# Mutating a minibinder against L-fucose mutarotase

The target was L-fucose mutarotase from Eubacteriales.

Target sequence: MLKNIPTCMSPDLLRALCAIGHGSKIMICDGNCDIKTLGHPDAFRIRVDGVGGAEILKAILDLIPLDDYIDNSVRICKTDNGIPAPGVWKKYEEIVRNSEEYAKLPNGIDYQDGKEFWSVAPELDLVIGTGEEDIYGNIFVQKGVIRKK

Starting binder: SMAEKLKREIARDERELKRQLKVLPNIMKKLMRLKKELAEAKDGDDKKKLKEDIKYAKEDAAHTKKEIPELKKEIAKKKKLYEKHKGQ

The predicted pose of the binder on its target:
């Protein structure tokens, strides 16, 4: 346990967040996602039991910045025809809106069709399996530059 | 074994090189956009923030431009060592 670090931030997850760099691609997966099939061969693949996607997203964005050199550093896969937006998207929107880099993301979260969203799968550097029960609860983030003030 | 260690290190370095090569064009495109925005800005607080962002983008581009050839050299060196040790 660490002061000011949530318990969902395991040693393995913290190590992965430190090891990846500017432009690194992170997928926070809902409970239906098979993380073993995602990412490049050396990707970090980490399971975080008992927590939803929003708790993980909040903890990550408290520790790393979003990449502000591209317009779509946060992405969500759209629902299929007639399927309503899951409740977790509202939590994701709130967390992203409160991020330091939000003003530099011209469209906020990029809601992509499934083919576009998953096209990045073989390039993922960190894949996090969560207990998120909402289907369509996967969210992509791209790590930015950490600056000392 | 040495060969297996070198193979893993080479793969890691090649992924890092690929990441840096993708990042650099993004930094350069943003730098050009920021310079255009600064030229058009009228508010002093906006100008100050844009100048700071431009400073960081220049530093990030310079760092990336320096690291790419150094990483290419290191990969080439490790590949040469791998050829010497492969089969062990």
């Amino acid at each position: 346990m660490l002061k000011n670090i949530p318990t969902c931030m395991s040693p393995d997850l913290l190590r992965a967040l430190c090891a990846i760099g500017h432009g690194s691609k992170i997928m926070i997966c809902d409970g239906n996602c098979d993380i073993k099939t995602l990412g490049h061969p050396d990707a970090f693949r980490i399971r975080v039991d008992g927590v939803g996607g929003a708790e993980i997203l909040k903890a990550i964005l408290d520790l790393i910045p979003l990449d502000d050199y591209i317009d779509n550093s946060v992405r969500i896969c759209k629902t299929d025809n007639g399927i309503p937006a899951p409740g977790v998207w509202k939590k994701y929107e709130e967390i992203v809106r409160n991020s330091e880099e939000y003003a530099k993301l011209p469209n906020g979260i990029d809601y992509q069709d499934g083919k576009e969203f998953w096209s990045v799968a073989p390039e993922l550097d960190l894949v996090i399996g969560t207990g998120e029960e909402d289907i369509y609860g996967n969210i992509f983030v791209q790590k930015g530059v950490i600056r000392k003030k | 074994s040495m060969a297996e260690k070198l193979k893993r290190e080479i793969a890691r370095d090649e992924r890092e090189l690929k990441r840096q090569l993708k990042v650099l064009p993004n930094i350069m495109k943003k730098l050009m956009r920021l310079k255009k925005e600064l030229a058009e800005a009228k508010d002093g607080d906006d100008k100050k923030k844009l100048k700071e962002d431009i400073k960081y983008a220049k530093e990030d581009a310079a760092h990336t431009k320096k690291e790419i050839p150094e990483l290419k050299k290191e990969i080439a060196k490790k590949k040469k060592l791998y050829e010497k040790h492969k089969g062990q």

All structures and effects on binding described here were computed, and none was measured.

## R to F at position 15, K to R at 22, I to Q at 27

On the binder's first helix, R15 lay against target H40, P41 and D42, hydrogen-bonding to the histidine and pairing with the aspartate. Binder K22 formed a salt bridge with target E123, and I27 rested on target H22 and Y69.

The mutant ranked far below the starting design and could not be placed reliably on the target. Losing the arginine's polar bonds or the isoleucine's hydrophobic surface could each have contributed.

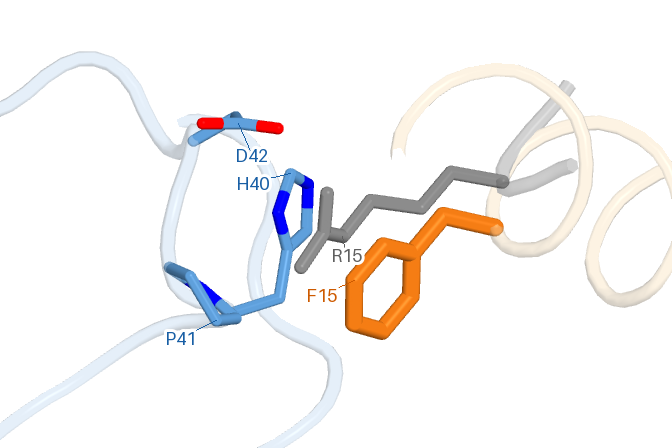
R to F at position 15 near target H40, P41 and D42, with the old side chain gray, the new one orange and target residues blue. Only one of the repeated predictions is pictured each time, with dashes for its possible hydrogen bonds; the text counts only contacts that most of the models share.

## A to F at position 11, N to H at 26, A to E at 57

Binder A11 grazed target D42, and N26 leaned on target I70. From the second helix, binder A57 met target Y69.

The predicted loss was large, and no dependable binding mode emerged. All three side chains had grown, so crowding was plausible, as was a penalty for burying a carboxylate against the tyrosine.

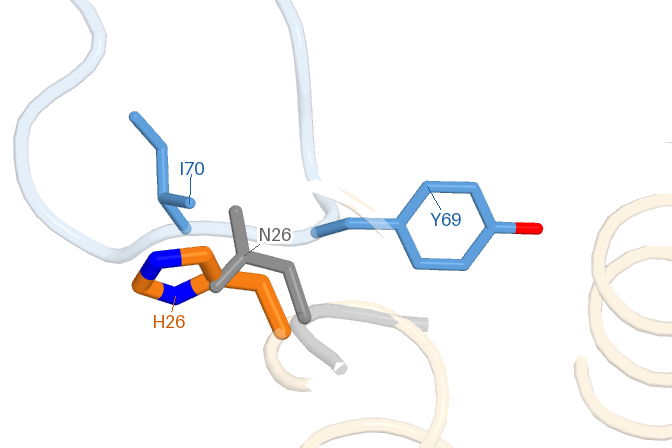
N to H at position 26, overlaid on the earlier design's pose beside target Y69 and I70.

## A to S at position 11, R to E at 15, Y to H at 56

Binder A11 and R15 both faced the target loop carrying H40 and D42, while Y56, on the binder's second helix, lay against target R147.

The combination was predicted to be neutral, so the starting design stayed. S11 hydrogen-bonded to target D42, E15 touched only target H40, and H56 still met target R147. Binder R12 gained contacts with target D42 and F44, while binder D53 lost its salt bridge to target K104. The new contacts may have offset those surrendered.

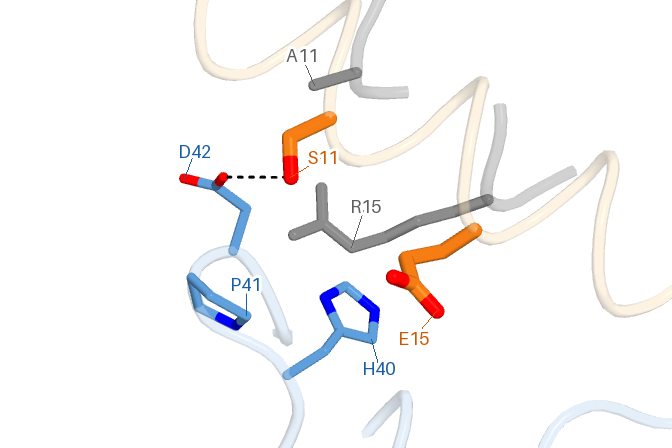
R to E at position 15 and A to S at 11, with target H40, P41 and D42.

## R to K at position 19, L to M at 31, L to D at 34

Binder R19 lay over target G21 and G23 and hydrogen-bonded to the backbone of target H22. The leucines, farther along the first helix, had no lasting target contact.

This mutant ranked higher and became the running best. K19 hydrogen-bonded to target S24 and formed a salt bridge with target D125, and binder K18 paired with target E123. Binder V23 and I27 left target H22, and binder K30 lost its bond to the target D68 backbone. Lysine's compact charged tip probably suited its new partners, although M31 and D34, still off the interface, could have acted indirectly.

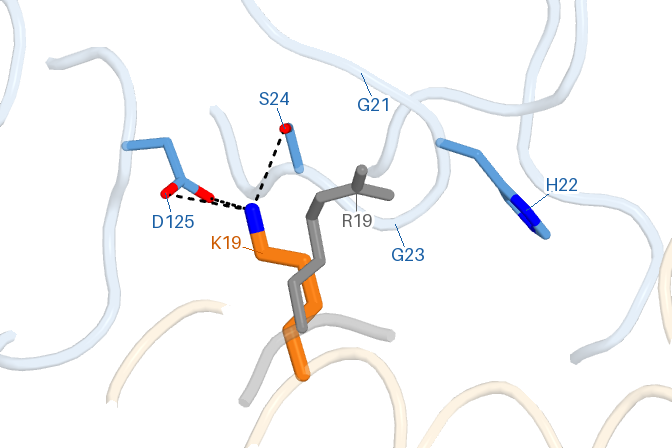
R to K at position 19, with target G21 through S24 and D125.

## R to H at position 15, N to D at 26, A to G at 57

Binder R15 still engaged target H40 and D42. N26 touched target Y69 and I70, and binder A57 sat against the same tyrosine.

The mutations were predicted to be beneficial, and all were carried forward. H15 nestled against target H40 and E123 and hydrogen-bonded to target D125. D26 kept target I70, the G57 backbone bonded to target Y69, and binder I27 regained target H22. Histidine may have helped by joining binder K19 at the same carboxylate, though its effect was not isolated.

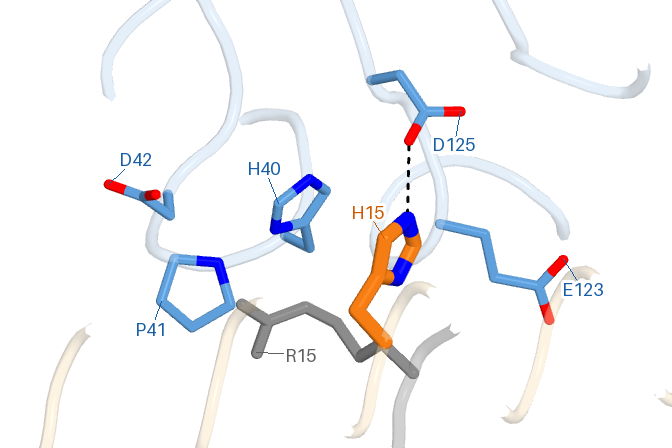
R to H at position 15, with target H40, D42, E123 and D125.

## H to R at position 15, K to R at 19, G to A at 57

These reversions replaced binder H15 and K19, both bonded to target D125, and G57, whose backbone bonded to target Y69.

The mutant ranked lower than the running best. R15 returned to target H40 and D42, R19 to target G21 and H22, and A57 touched the tyrosine without the hydrogen bond. Neither arginine engaged target D125, suggesting that positive charge needed the appropriate geometry to be useful there.

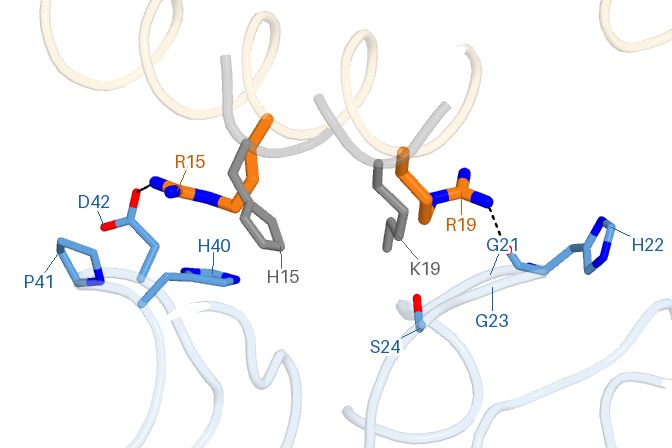
K to R at position 19 and H to R at 15, with target G21, H22, H40 and D42.

## R to N at position 12, K to Y at 19, D to G at 60

Binder R12 paired with target D42, and K19 bonded to target S24 and D125. On the second helix, binder D60 hydrogen-bonded to target Y69 and formed a salt bridge with target R147.

A large predicted loss followed, with the binder's placement uncertain. Removing charged partners from both helices at once was the likely cause.

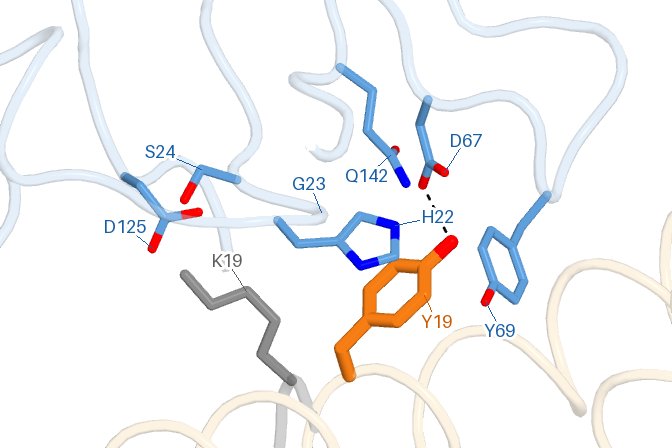
K to Y at position 19, with target residues including G23, S24 and D125.

## K to R at position 22, I to G at 27, G to L at 57

Binder K22 paired with target E123, I27 covered target H22 and Y69, and binder G57 bonded to that tyrosine.

This set was predicted to be deleterious. R22 kept the salt bridge but approached the like charge of target K25. G27 scarcely reached target Y69, while L57 pressed against it. Binder D60 lost its packing on the tyrosine and its salt bridge to target R147, which paired with binder D53 instead. Shifting bulk between the helices may have unsettled the fit around the ring.

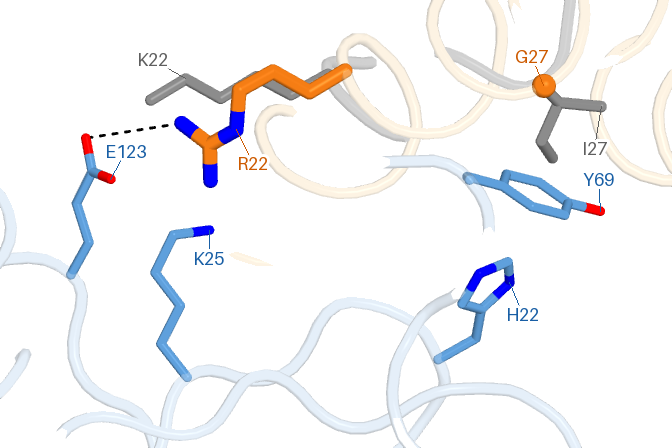
K to R at position 22 and I to G at 27, with target H22, K25, Y69 and E123.

## I to G at position 27, K to N at 30, D to L at 60

All three original binder residues touched target Y69. I27 also reached target H22, K30 target D68, and D60 target R147.

The mutant ranked far lower and yielded no trustworthy complex. It had probably stripped away too much of both the packing and the polar bonding around the tyrosine.

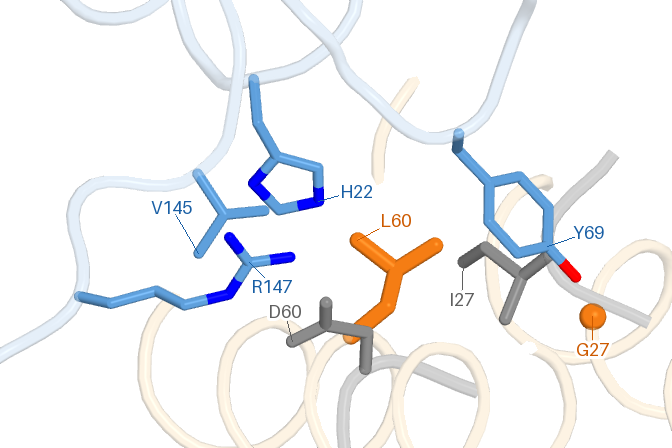
D to L at position 60 and I to G at 27, with target H22, Y69, V145 and R147.

## K to R at position 19, D to I at 26, D to E at 60

In the running best, K19 bonded to target S24 and D125, D26 touched target I70, and D60 linked target Y69 and R147.

The changes were predicted to be strongly deleterious, leaving no reliable contacts to inspect. Charge was conserved at positions 19 and 60, so side-chain reach may have mattered, but the new isoleucine could also have been responsible.

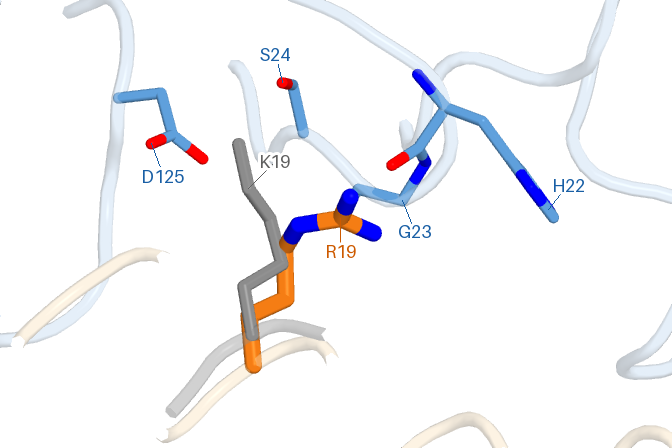
K to R at position 19, overlaid on the earlier design's pose with target H22, G23, S24 and D125.

## H to R at position 15, K to R at 19, D to E at 60

Binder H15 and K19 shared target D125, while D60 held target Y69 and R147.

The ranking fell steeply, and the binding mode was unresolved. The same arginines had cost less when accompanied by alanine at position 57, which suggested that even one extra methylene at position 60 was poorly tolerated.

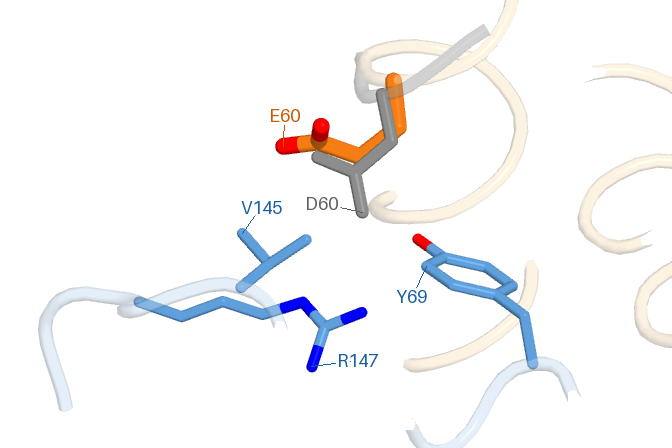
D to E at position 60, with target Y69, V145 and R147.

## D to N at position 13, K to S at 22, G to A at 57

Binder D13 had no regular target partner, K22 paired with target E123, and G57 bonded to target Y69.

This mutant ranked about level with the running best, which was retained. N13 and S22 made no persistent contact, and A57 lay against the tyrosine. The salt bridge from position 22 thus seemed dispensable, perhaps because water competes well for such charges.

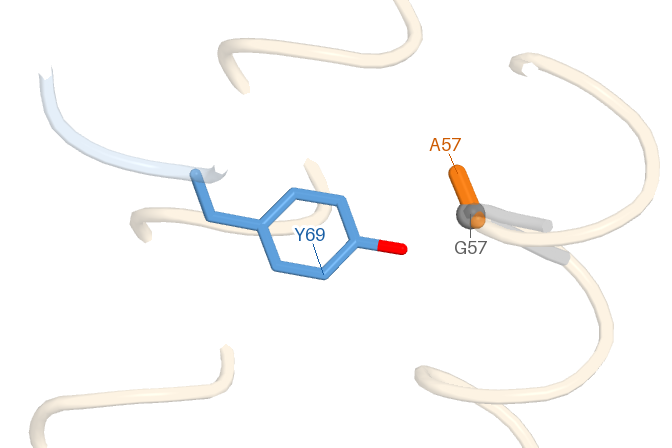
G to A at position 57, beside target Y69.

## H to S at position 15, I to V at 27, D to M at 60

Binder H15 contacted target H40, E123 and D125. I27 covered target H22 and Y69, and D60 bonded to target Y69 and R147.

The result was a large predicted loss, without a credible docked arrangement. Serine and valine may have been too short to preserve the packing, and methionine offered no charge to the target arginine.

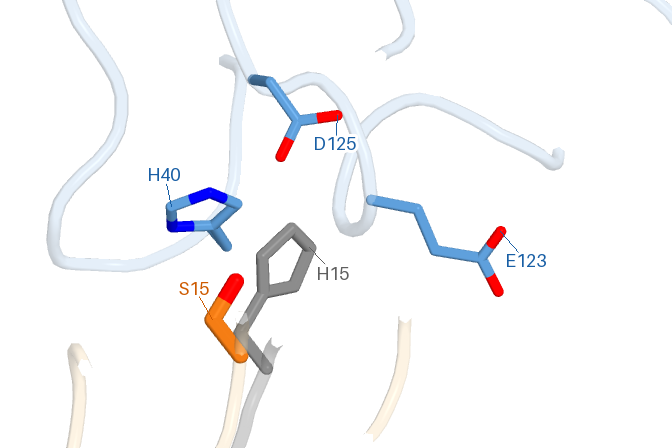
H to S at position 15, with target H40, E123 and D125.

## H to R at position 15, D to A at 26, A to V at 76

Binder H15 hydrogen-bonded to target D125 and D26 touched target I70, whereas A76, on the binder's second helix, lay outside the interface.

Together these were predicted to be deleterious. R15 engaged target H40 and D42, A26 touched target Y69, and V76 remained uninvolved. Binder I27 lost target H22. With lysine still at position 19, the result pointed, inconclusively, to the value of the histidine's hydrogen bond.

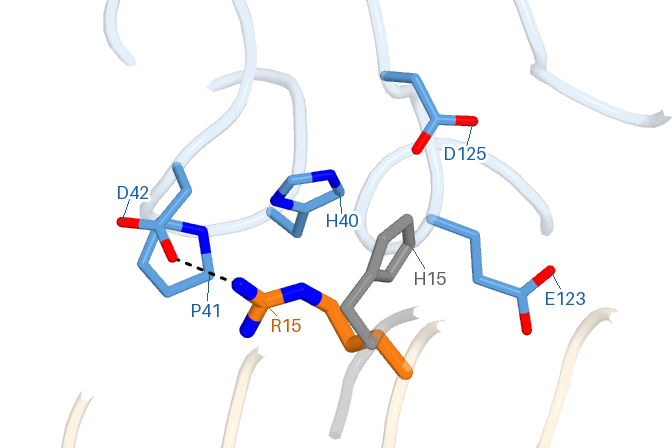
H to R at position 15, with target H40, D42, E123 and D125.

## R to L at position 12, K to L at 30, D to E at 60

Binder R12 paired with target D42, K30 lay along target D68 and Y69, and D60 bridged target Y69 and R147.

The mutant fell far below the running best and had no well-defined position on the target. Glutamate at position 60 was again a suspect, although replacing two basic residues near target acids could also have hurt.

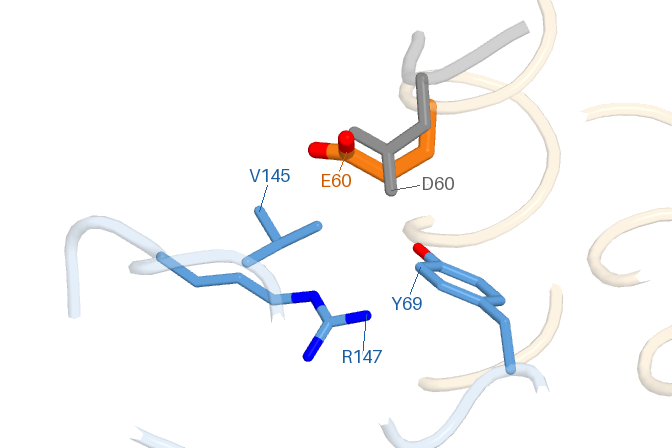
D to E at position 60, beside target Y69, V145 and R147.

## P to A at position 25, D to A at 26, G to A at 57

Binder P25 sat within the first helix without a stable target contact. D26 touched target I70, and G57 bonded to target Y69.

This was a predicted gain, and the mutant became the running best. A25 stayed off the interface, A26 met target Y69, and A57 packed against that ring while keeping the backbone hydrogen bond. Binder V23 regained target H22, while K30 left target D68.

Alanine favors helices more than any of the residues it replaced. Since A26 and A57 had each appeared in mutants that did not improve, removing the proline was an attractive explanation, but it was never tested alone.

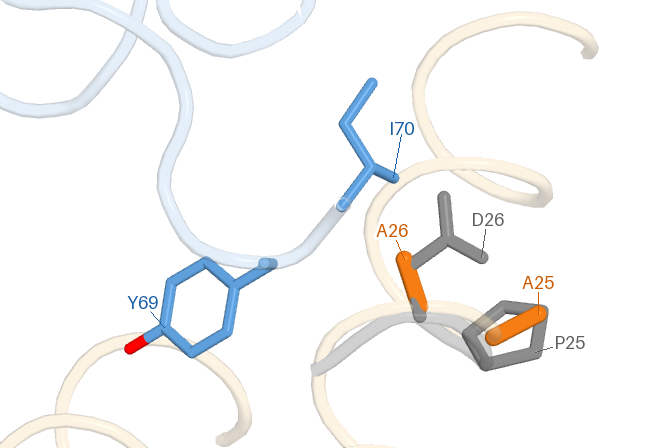
D to A at position 26 and P to A at 25, with target Y69 and I70.

## R to K at position 8, A to M at 26, D to L at 60

Binder R8 only brushed target D42, A26 rested on target Y69, and D60 bonded to target Y69 and R147.

The mutant ranked far lower. K8 had no lasting contact, M26 covered target Y69 and I70, and L60 lay against target Y69 and V145 without the aspartate's polar bonds. Binder A57 lost its hold on the tyrosine. Added hydrophobic contact apparently could not replace those interactions.

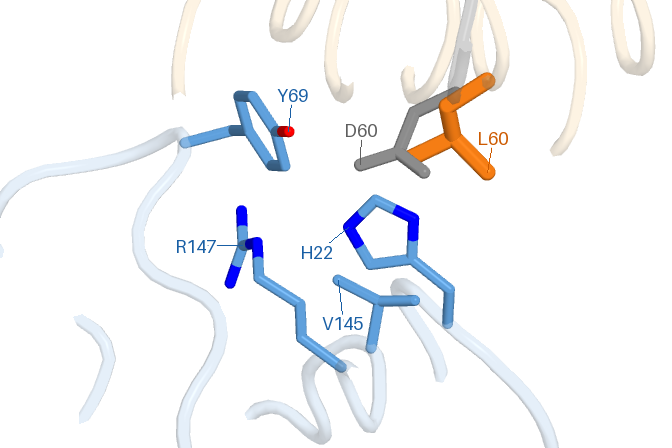
D to L at position 60, with target H22, Y69, V145 and R147.

## The final design and what the target favored

The best design overall was the mutant with alanines at positions 25, 26 and 57, which also inherited H15, K19, M31 and D34. It ranked far above the start, and its interface was predicted with confidence.

Final binder: SMAEKLKREIARDEHELKKQLKVLAAIMKKMMRDKKELAEAKDGDDKKKLKEDIKYAKEDAAHTKKEIPELKKEIAKKKKLYEKHKGQ

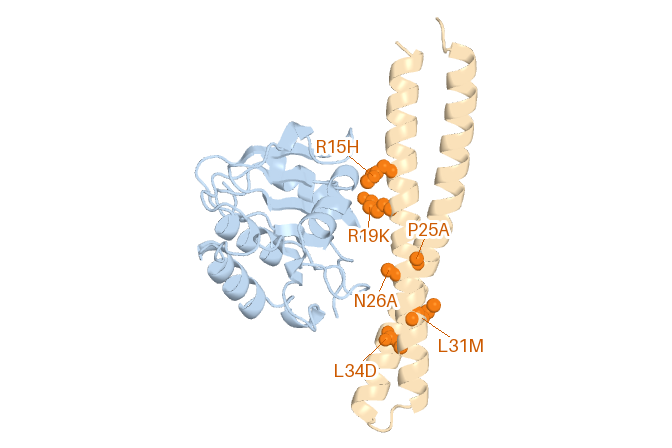
The final complex, with the target pale blue, the binder pale orange and side chains that differ from the start as orange spheres.

Because mutations came in groups, preferences at single positions remained inferences. The predictions most consistently favored aspartate at binder position 60, bonding to target Y69 and R147. Every mutant carrying glycine, leucine, methionine or even glutamate there ranked far lower.

Around target Y69 and H22, they favored close nonpolar packing: small alanines at binder positions 26 and 57 and isoleucine at 27, supported by binder V23 and K30. At target D125, they favored histidine at binder position 15 and lysine at 19. Binder R12 added a salt bridge to target D42, and Y56 a ring against target R147, while binder K22 appeared optional.

The predictions argued against arginine at binder positions 15 and 19, smaller or polar residues at 27, large residues at 57, probably proline at 25, and above all against replacing the aspartate at 60.